The target is an excisionase-family DNA binding domain-containing protein from Microbacterium, possibly just one domain of it.

Target sequence: MRTGDSLHKPNWASIQTVAEYLDVSDDTIRRMIARGDIPARRFGPRLIRIDMNLLEAAREPVVLTEDQA

Starting nanobody, numbered straight along the chain: DVQLVESGGGSVQAGGSLRLSCAASGKGVFILFMGWFRQAPGKEREGVAAGSRVSGRTYYADSVKGRFTVSLDNAENTVYLQMNSLKPEDTALYYCAAARVVDGDPLDEKEYNYWGQGTQVTVSS

Here is the predicted structure of the unmutated complex.
């Protein structure tokens, strides 16, 4: 049974998955990794993974506004 | 839409300090970069400082290195610009900006999707 503590358990994703999630090209993600703007871990020669939990920290809160009704 | 709310601008004598802040809120979108740009009268808008909200990596224009410090507080969705040793040539309208991603230069305004209305910083001799 899985514990509910997702902050201590990485959620590994490929560069392609991250690029699709953010709606950008794979090369954009690769360039950001190369600059150090996105942390990534190498598990093998072509196995680069990003912890999706770290990306969630950059999500802006939802703002509900009644003025736009 | 993402809203950026700036504060901290004002007038100061040369050699003084100011701290700008900018809080972001919006539709649950990812904002991986936040930064500061400035536009002096008669000049093009230029990048000042920026940082990644994911890694904490920061970038500075050469003209402000050692004097300005950008910092990010992800818990408050806020970016700060600490401006020390201010000079009259730092006088400008300062804009907070946010980007979903940065493909190229983190100090290039074309990378940024969302912009504040700007806050005036005036440095007198």
């Amino acid at each position: 049974m899985r514990t509910g503590d997702s902050l201590h358990k990485p959620n590994w994703a490929s560069i392609q998955t991250v690029a699709e999630y953010l709606d950008v090209s794979d090369d954009t993600i690769r360039r950001m990794i190369a600059r150090g703007d996105i942390p990534a871990r190498r598990f093998g020669p072509r196995l680069i993974r990003i912890d999706m939990n770290l990306l969630e920290a950059a999500r802006e809160p939802v703002v509900l506004t009644e003025d736009q009704a | 839409d993402v809203q950026l709310v700036e504060s901290g601008g004002g007038s100061v004598q040369a050699g003084g300090s100011l701290r700008l802040s900018c809080a972001a809120s919006g539709k649950g979108v990812f904002i991986l970069f936040m930064g500061w740009f400035r536009q002096a009268p008669g000049k093009e808008r230029e990048g000042v400082a920026a940082g990644s909200r994911v890694s904490g990596r920061t970038y500075y224009a050469d003209s402000v290195k050692g004097r300005f410090t950008v910092s990010l507080d992800n818990a408050e969705n806020t970016v700060y610009l600490q401006m020390n040793s201010l000079k009259p040539e730092d006088t400008a309208l300062y804009y907070c900006a946010a980007a979903r991603v940065v493909d190229g230069d983190p100090l290039d305004e074309k990378e940024y999707n969302y912009w504040g209305q700007g806050t005036q910083v005036t440095v007198s001799s």

Every structure and outcome here is a computed prediction, and none comes from an experiment.

Problem: The binder's Val102, in CDR3, hydrogen bonds to the target's Arg35 through its backbone. Is the Val102 to Pro mutant expected to keep, gain or lose binding?

Solution: It is predicted to keep about the same binding, so the starting design stands. Proline preserves the bond to Arg35, while a few nearby contacts shuffle. A backbone interaction can plausibly survive a swap between compact side chains.

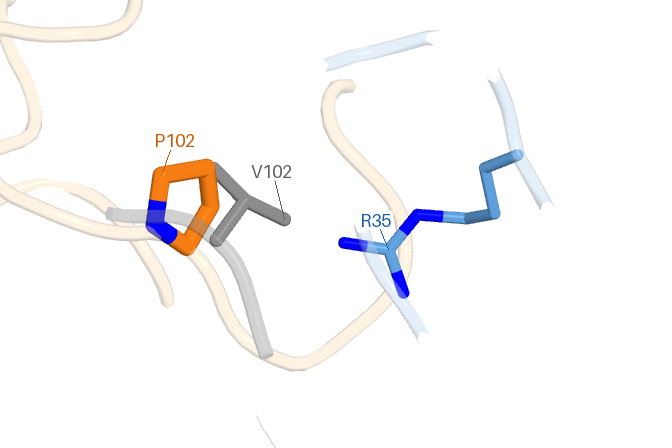
Val102 to Pro beside the target's Arg35, with the old side chain in gray, the new one in orange and target residues in blue. The close-ups each come from a single predicted structure, whose polar contacts are dashed; the discussion ignores those that don't recur across predictions.

Problem: The binder's Phe30, in CDR1, lies against the target's Tyr21, Leu22, Leu55, Glu56 and Arg59. If we swap in Phe30 to Gly, does the binder hold on any differently?

Solution: Yes, it is predicted to lose hold, and no reliable bound arrangement emerges. Glycine has no side chain to cover this largely hydrophobic patch, and it may also make the loop floppier.

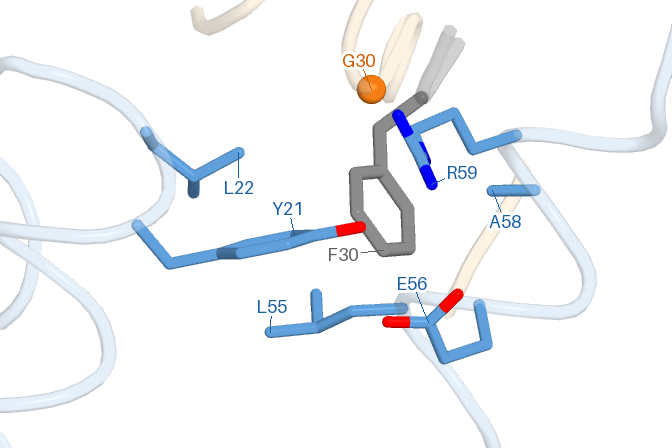
Phe30 to Gly, with the target's Tyr21, Leu22, Leu55, Glu56 and Arg59.

Problem: In CDR3, the binder's Asp103 hydrogen bonds to the target's Thr28 and forms a salt bridge with Arg31, while its backbone bonds to Arg31 and Arg35. How would binding shift with Asp103 to Leu?

Solution: Predicted binding weakens, and the mutant cannot be placed with confidence. Leucine is similar in size but has no charge or hydrogen-bonding side chain, so it probably suits this polar, positive stretch of helix poorly.

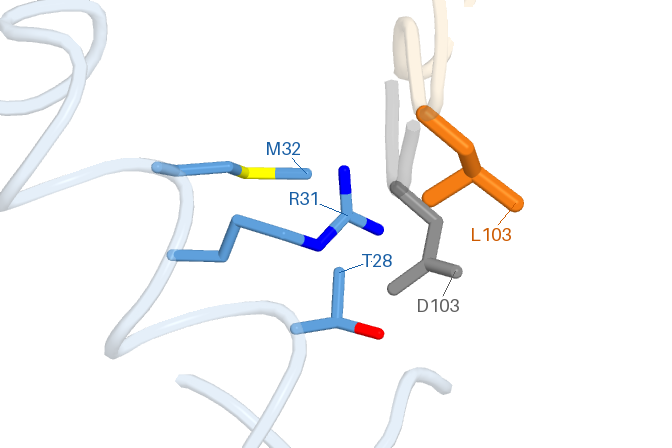
Asp103 to Leu, with the target's Thr28, Arg31 and Met32.

Problem: The binder's Ser55, in CDR2, hydrogen bonds to the backbone of the target's Gly36 and Asp37 and nestles against Asp37 and Pro39. Should we expect Ser55 to Lys to keep, gain or lose binding?

Solution: It is expected to lose a great deal, with no dependable picture of the complex. Lysine might seem a natural partner for Asp37, but serine reaches the target's backbone at close range, where a long side chain probably does not fit.

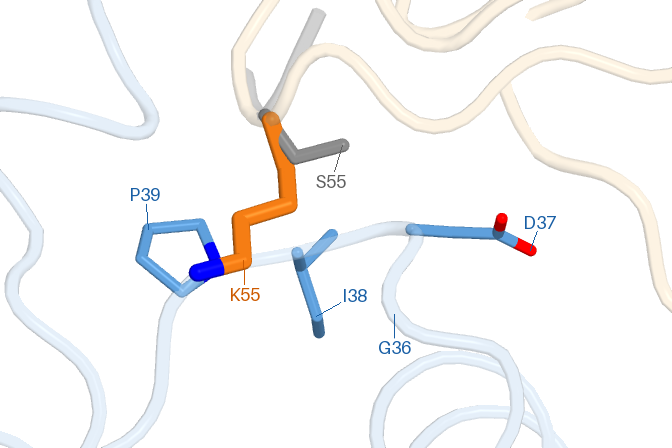
Ser55 to Lys, with the target's loop from Gly36 to Pro39.

Problem: If the same serine, bonded to the target's Gly36 and Asp37, is instead changed by Ser55 to Ile, does the binder's grip differ?

Solution: Yes, the predicted grip is far weaker, and how the mutant would sit is unclear. Charged and hydrophobic replacements fare alike, which suggests that serine's small size, its hydroxyl or both matter here.

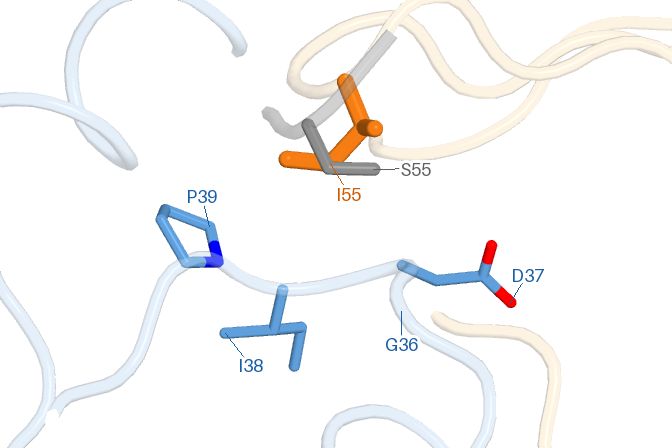
Ser55 to Ile, with the target's Gly36, Asp37, Ile38 and Pro39.

Problem: The binder's Tyr59, in CDR2, rests against the target's Asp37 and hydrogen bonds to it. How would binding respond to Tyr59 to Arg?

Solution: It is predicted to weaken, and the model settles on no convincing complex. Arginine could in principle pair with Asp37, but it gives up the rigid ring and may be repelled by the target's nearby Arg35.

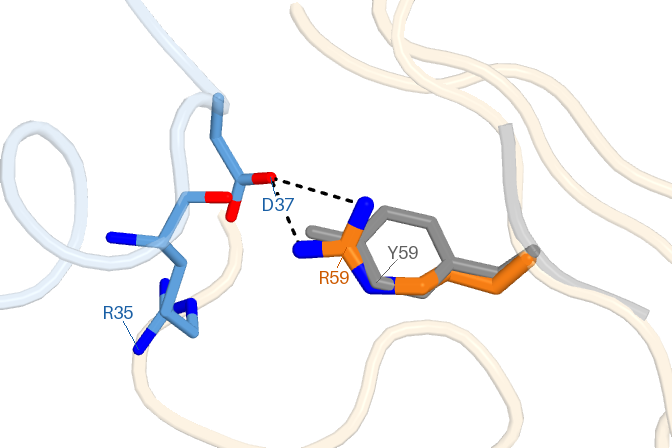
Tyr59 to Arg, with the target's Arg35 and Asp37.

Problem: The binder's Leu32, in CDR1, touches the target's Met32, Ile38 and Ala58. Is Leu32 to Val likely to keep, gain or lose binding?

Solution: It is predicted to lose binding, and its position on the target becomes uncertain. Valine is hydrophobic too, but it is shorter and branches closer to the backbone, so it may not reach into this hollow between helices.

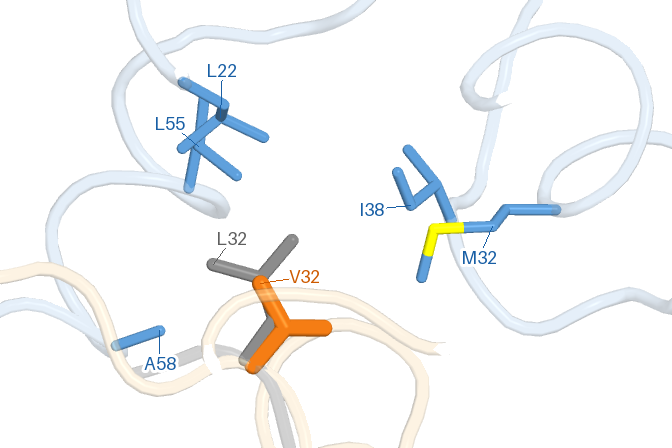
Leu32 to Val, with the target's Leu22, Met32, Ile38, Leu55 and Ala58.

Problem: The binder's Val54, in CDR2, sits against the target's Pro39 and Leu54. If we swap in Val54 to Tyr, does the binder hold on any differently?

Solution: Yes, its predicted hold is much weaker, with no trustworthy binding geometry. The likely trouble is bulk, since a spot that suits valine may have no room for an aromatic ring.

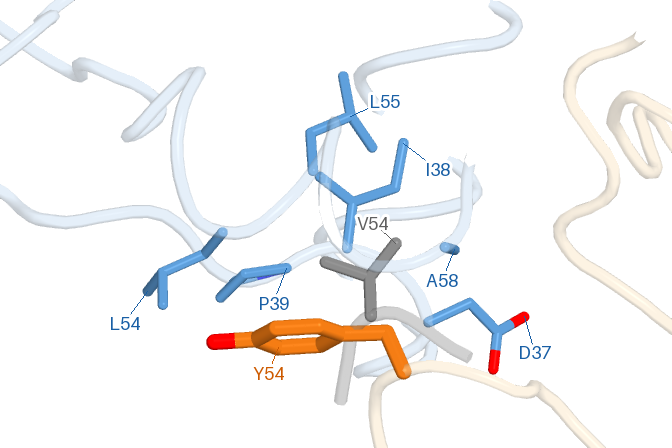
Val54 to Tyr, with the target's Pro39, Leu54 and their neighbors.

Problem: The binder's Gly28, in CDR1, uses its backbone to hydrogen bond with the target's Arg59 and Glu60. How would binding shift if the binder took on Gly28 to Lys?

Solution: Predicted binding barely shifts, and the substitution is not kept. Lysine trades those bonds for contact with the target's Arg59 and Val62, bringing its positive charge close to that of Arg59. The binder's Leu32 also leaves the target's Ala58. Gains and losses may roughly cancel.

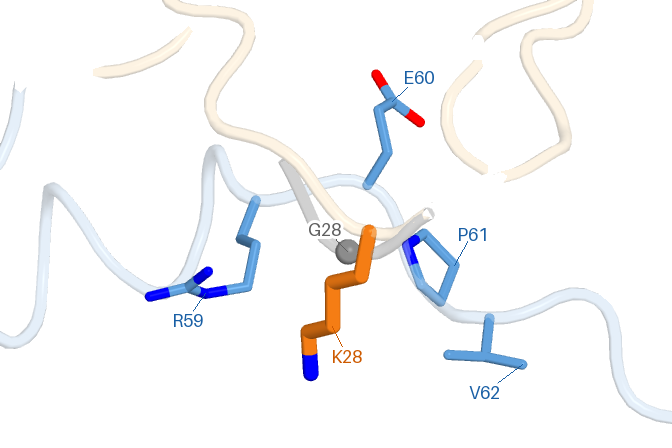
Gly28 to Lys, with the target's loop from Arg59 to Val62.

Problem: The binder's Phe33, in CDR1, leans on the target's Met32 and Asp37. Is Phe33 to Tyr expected to keep, gain or lose binding?

Solution: It is expected to gain binding, and this mutant becomes the best design so far. The ring keeps its contacts, and tyrosine adds hydrogen bonds to the target's Arg35 and Asp37. The binder's Pro106 now meets Arg35 as well, though a few contacts elsewhere slip away. The new hydroxyl probably pays off because polar partners wait at the ring's edge.

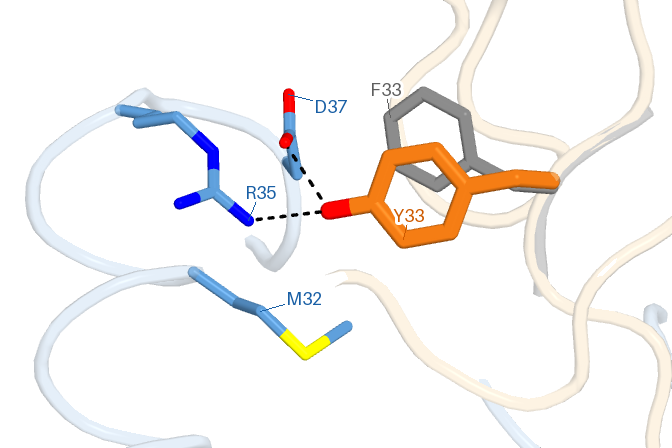
Phe33 to Tyr, with the target's Met32, Arg35 and Asp37.

Problem: With Tyr33 carried forward, the binder's Val102 still bonds through its backbone to the target's Arg35. If we swap in Val102 to Leu, does the hold change?

Solution: Yes, it is predicted to be far weaker. The bond to Arg35 remains, so the contacts do not explain the drop. Since proline was tolerated earlier, the loop may simply prefer a compact residue here.

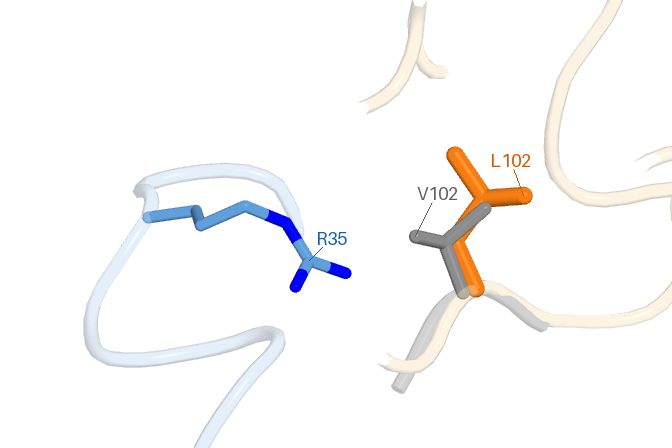
Val102 to Leu, with the target's Arg35.

Problem: The binder's Phe30 covers the target's patch around Tyr21, Leu22 and Leu55, and also touches Glu56 and Arg59. How would binding shift with Phe30 to Ile?

Solution: Predicted binding strengthens, making this mutant, with Ile30 and Tyr33, the best design so far. Isoleucine keeps all of those neighbors except Glu56. The binder's Val2 and the backbone of its Lys27 now engage the target's Glu60, and its Gly26 regains a backbone bond with the target's Val63. Unlike glycine, isoleucine still covers the patch, and its smaller bulk may let the neighboring chain settle closer than phenylalanine does.

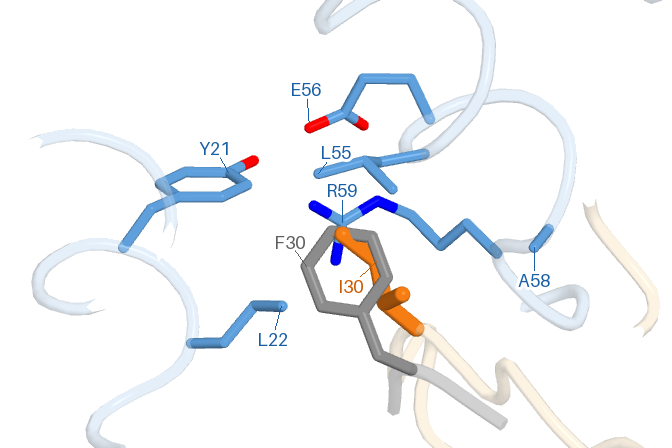
Phe30 to Ile, with the target's Tyr21, Leu22, Leu55, Glu56 and Arg59.

Problem: The binder's Arg53, in CDR2, touches the target's Ala58 and hydrogen bonds to its backbone. Should Arg53 to Trp keep, gain or lose binding?

Solution: It is predicted to lose heavily. Tryptophan still touches Ala58 but makes no hydrogen bond there. The binder's Val2 loses the target's Glu60, and its Gly26 loses bonds to Glu60 and Pro61. The rigid, bulky ring may be nudging that part of the interface apart.

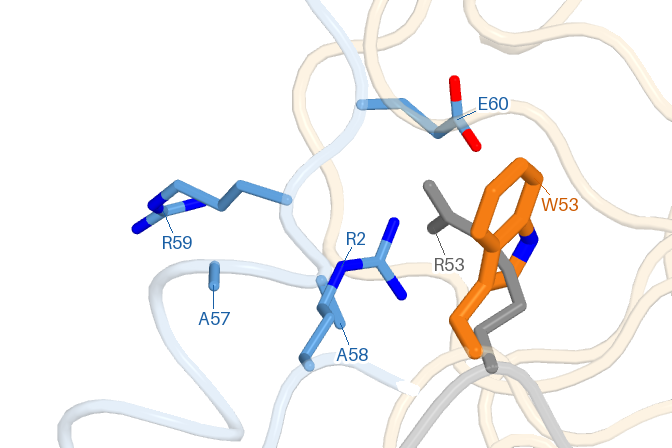
Arg53 to Trp, with the target's Ala57, Ala58, Arg59 and Glu60.

Problem: The binder's Tyr33 lies against the target's Met32 and Asp37 and hydrogen bonds to Arg35 and Asp37. If we swap in Tyr33 to Ala, does the binder hold on any differently?

Solution: Yes, it loses hold in the prediction. Alanine makes no lasting contact with the target, and the binder's Val2, Gly26 and Lys27 let go of the target's Glu60. New contacts, including a salt bridge from the binder's Arg53 to Glu60, apparently cannot replace the ring and its hydroxyl.

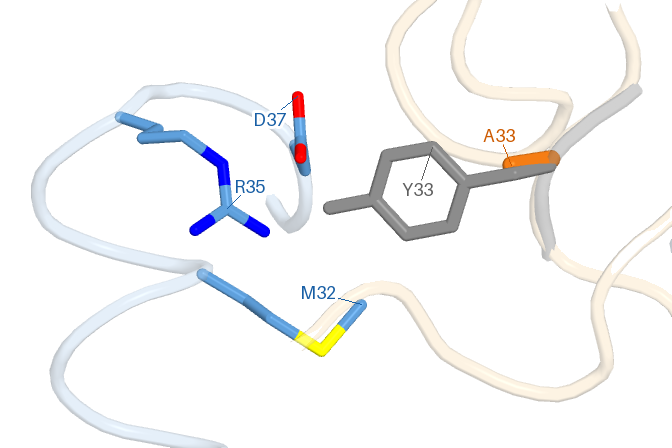
Tyr33 to Ala, with the target's Met32, Arg35 and Asp37.

Problem: The backbone of the binder's Gly28 remains bonded to the target's Arg59 and Glu60. How would binding change with Gly28 to His?

Solution: It is predicted to weaken. Histidine touches the target's Val62, but the backbone bonds vanish, and the binder's Val2 and Gly26 lose contacts with the same target loop. Lysine also gave up the bonds at this position without a clear cost, so the wider disruption may be what matters.

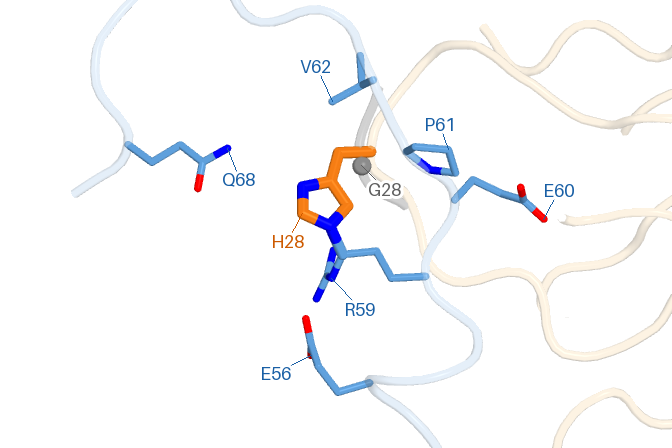
Gly28 to His, with the target's Arg59, Glu60, Pro61 and Val62.

Problem: The binder's Arg57, in CDR2, hydrogen bonds to the backbone of the target's Arg35. Is Arg57 to Gln expected to keep, gain or lose binding?

Solution: It is expected to keep about the same binding, and the best design so far stays as it is. Glutamine only grazes the target's Arg35, Gly36 and Asp37, so the original bond probably contributes little.

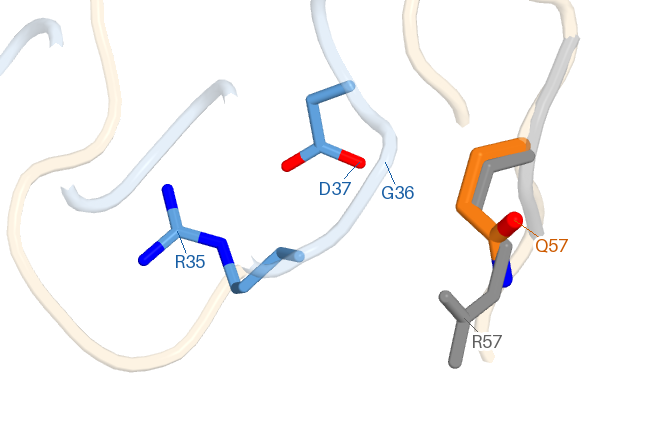
Arg57 to Gln, with the target's Arg35, Gly36 and Asp37.

Problem: The binder's Arg53 is still bonded to the backbone of the target's Ala58. If we swap in Arg53 to Thr, does the binder's grip differ?

Solution: Not really; the prediction is much as before, and arginine stays. Threonine just brushes Ala58, and the binder's Gly28 loses a backbone bond with the target's Glu60. Arginine's hydrogen bond thus looks dispensable, which points to bulk or shape as tryptophan's problem.

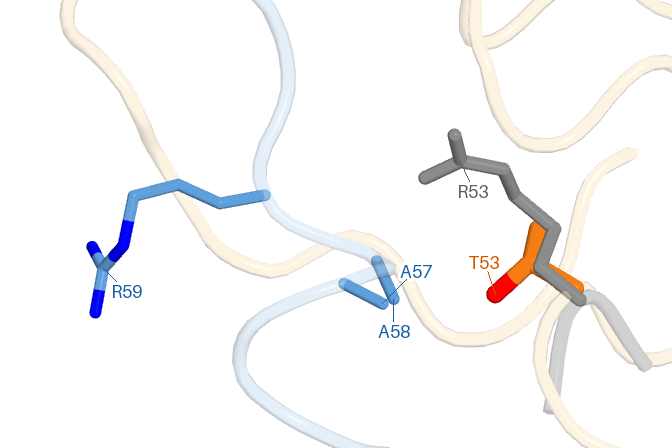
Arg53 to Thr, with the target's Ala57, Ala58 and Arg59.

Problem: The binder's Tyr33 links the target's Met32, Arg35 and Asp37. How would binding shift if the binder took on Tyr33 to Asp?

Solution: Predicted binding falls sharply, and no credible complex is found. Like alanine, aspartate lacks the ring that covers Met32. It would also bring a negative charge near the target's Asp37, which probably outweighs any attraction to Arg35.

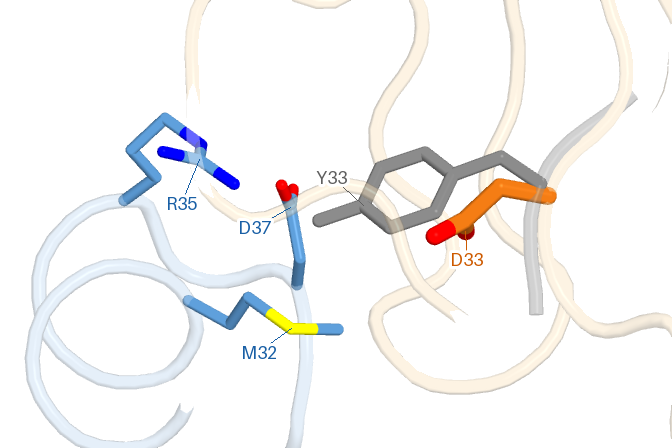
Tyr33 to Asp laid onto the earlier design's pose, with the target's Met32, Arg35 and Asp37.

The best design overall carries Phe30 to Ile and Phe33 to Tyr. It is predicted to bind far better than the starting nanobody, though confidence in its modelled interface is moderate.

Final sequence: DVQLVESGGGSVQAGGSLRLSCAASGKGVIILYMGWFRQAPGKEREGVAAGSRVSGRTYYADSVKGRFTVSLDNAENTVYLQMNSLKPEDTALYYCAAARVVDGDPLDEKEYNYWGQGTQVTVSS

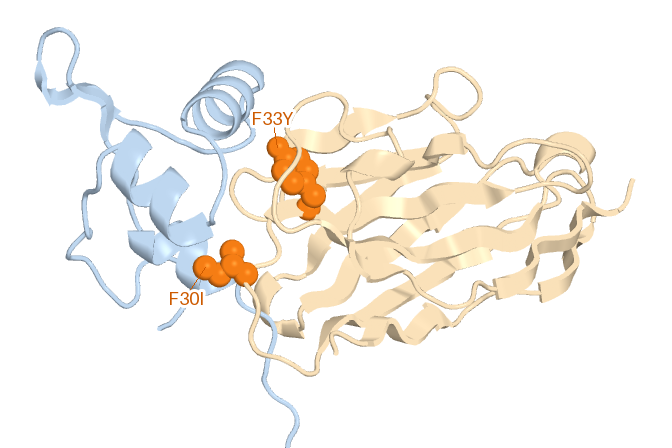
The final complex, with the target in pale blue, the binder in pale orange and the side chains that differ from the start as orange spheres.

For this target, the predictions favor well-fitted hydrophobic side chains supported by short-range polar bonds. In the binder's CDR1, they favor isoleucine at position 30 for the target's Tyr21, Leu22 and Leu55, leucine's reach at 32, and tyrosine at 33 to cover the target's Met32 while bonding to Arg35 and Asp37. The binder's residues 26 to 29 run along the target's loop around Glu60, making backbone bonds that seem worth preserving.

In CDR2, the predictions favor valine at 54, a small serine at 55 and tyrosine at 59, around the target's Asp37 and Pro39. In CDR3, they favor a compact residue at 102 and aspartate at 103, facing the target's Thr28 and Arg31. The binder's arginines at 53 and 57 appear replaceable by smaller polar residues.

The changes to avoid, by these predictions, are extra bulk at binder positions 53, 54, 55 and 102, histidine at 28, and stripping back the side chains at 30, 32 and 33. Nor does a charge help merely because an opposite one is nearby: lysine at 55, arginine at 59 and aspartate at 33 are all predicted to weaken binding.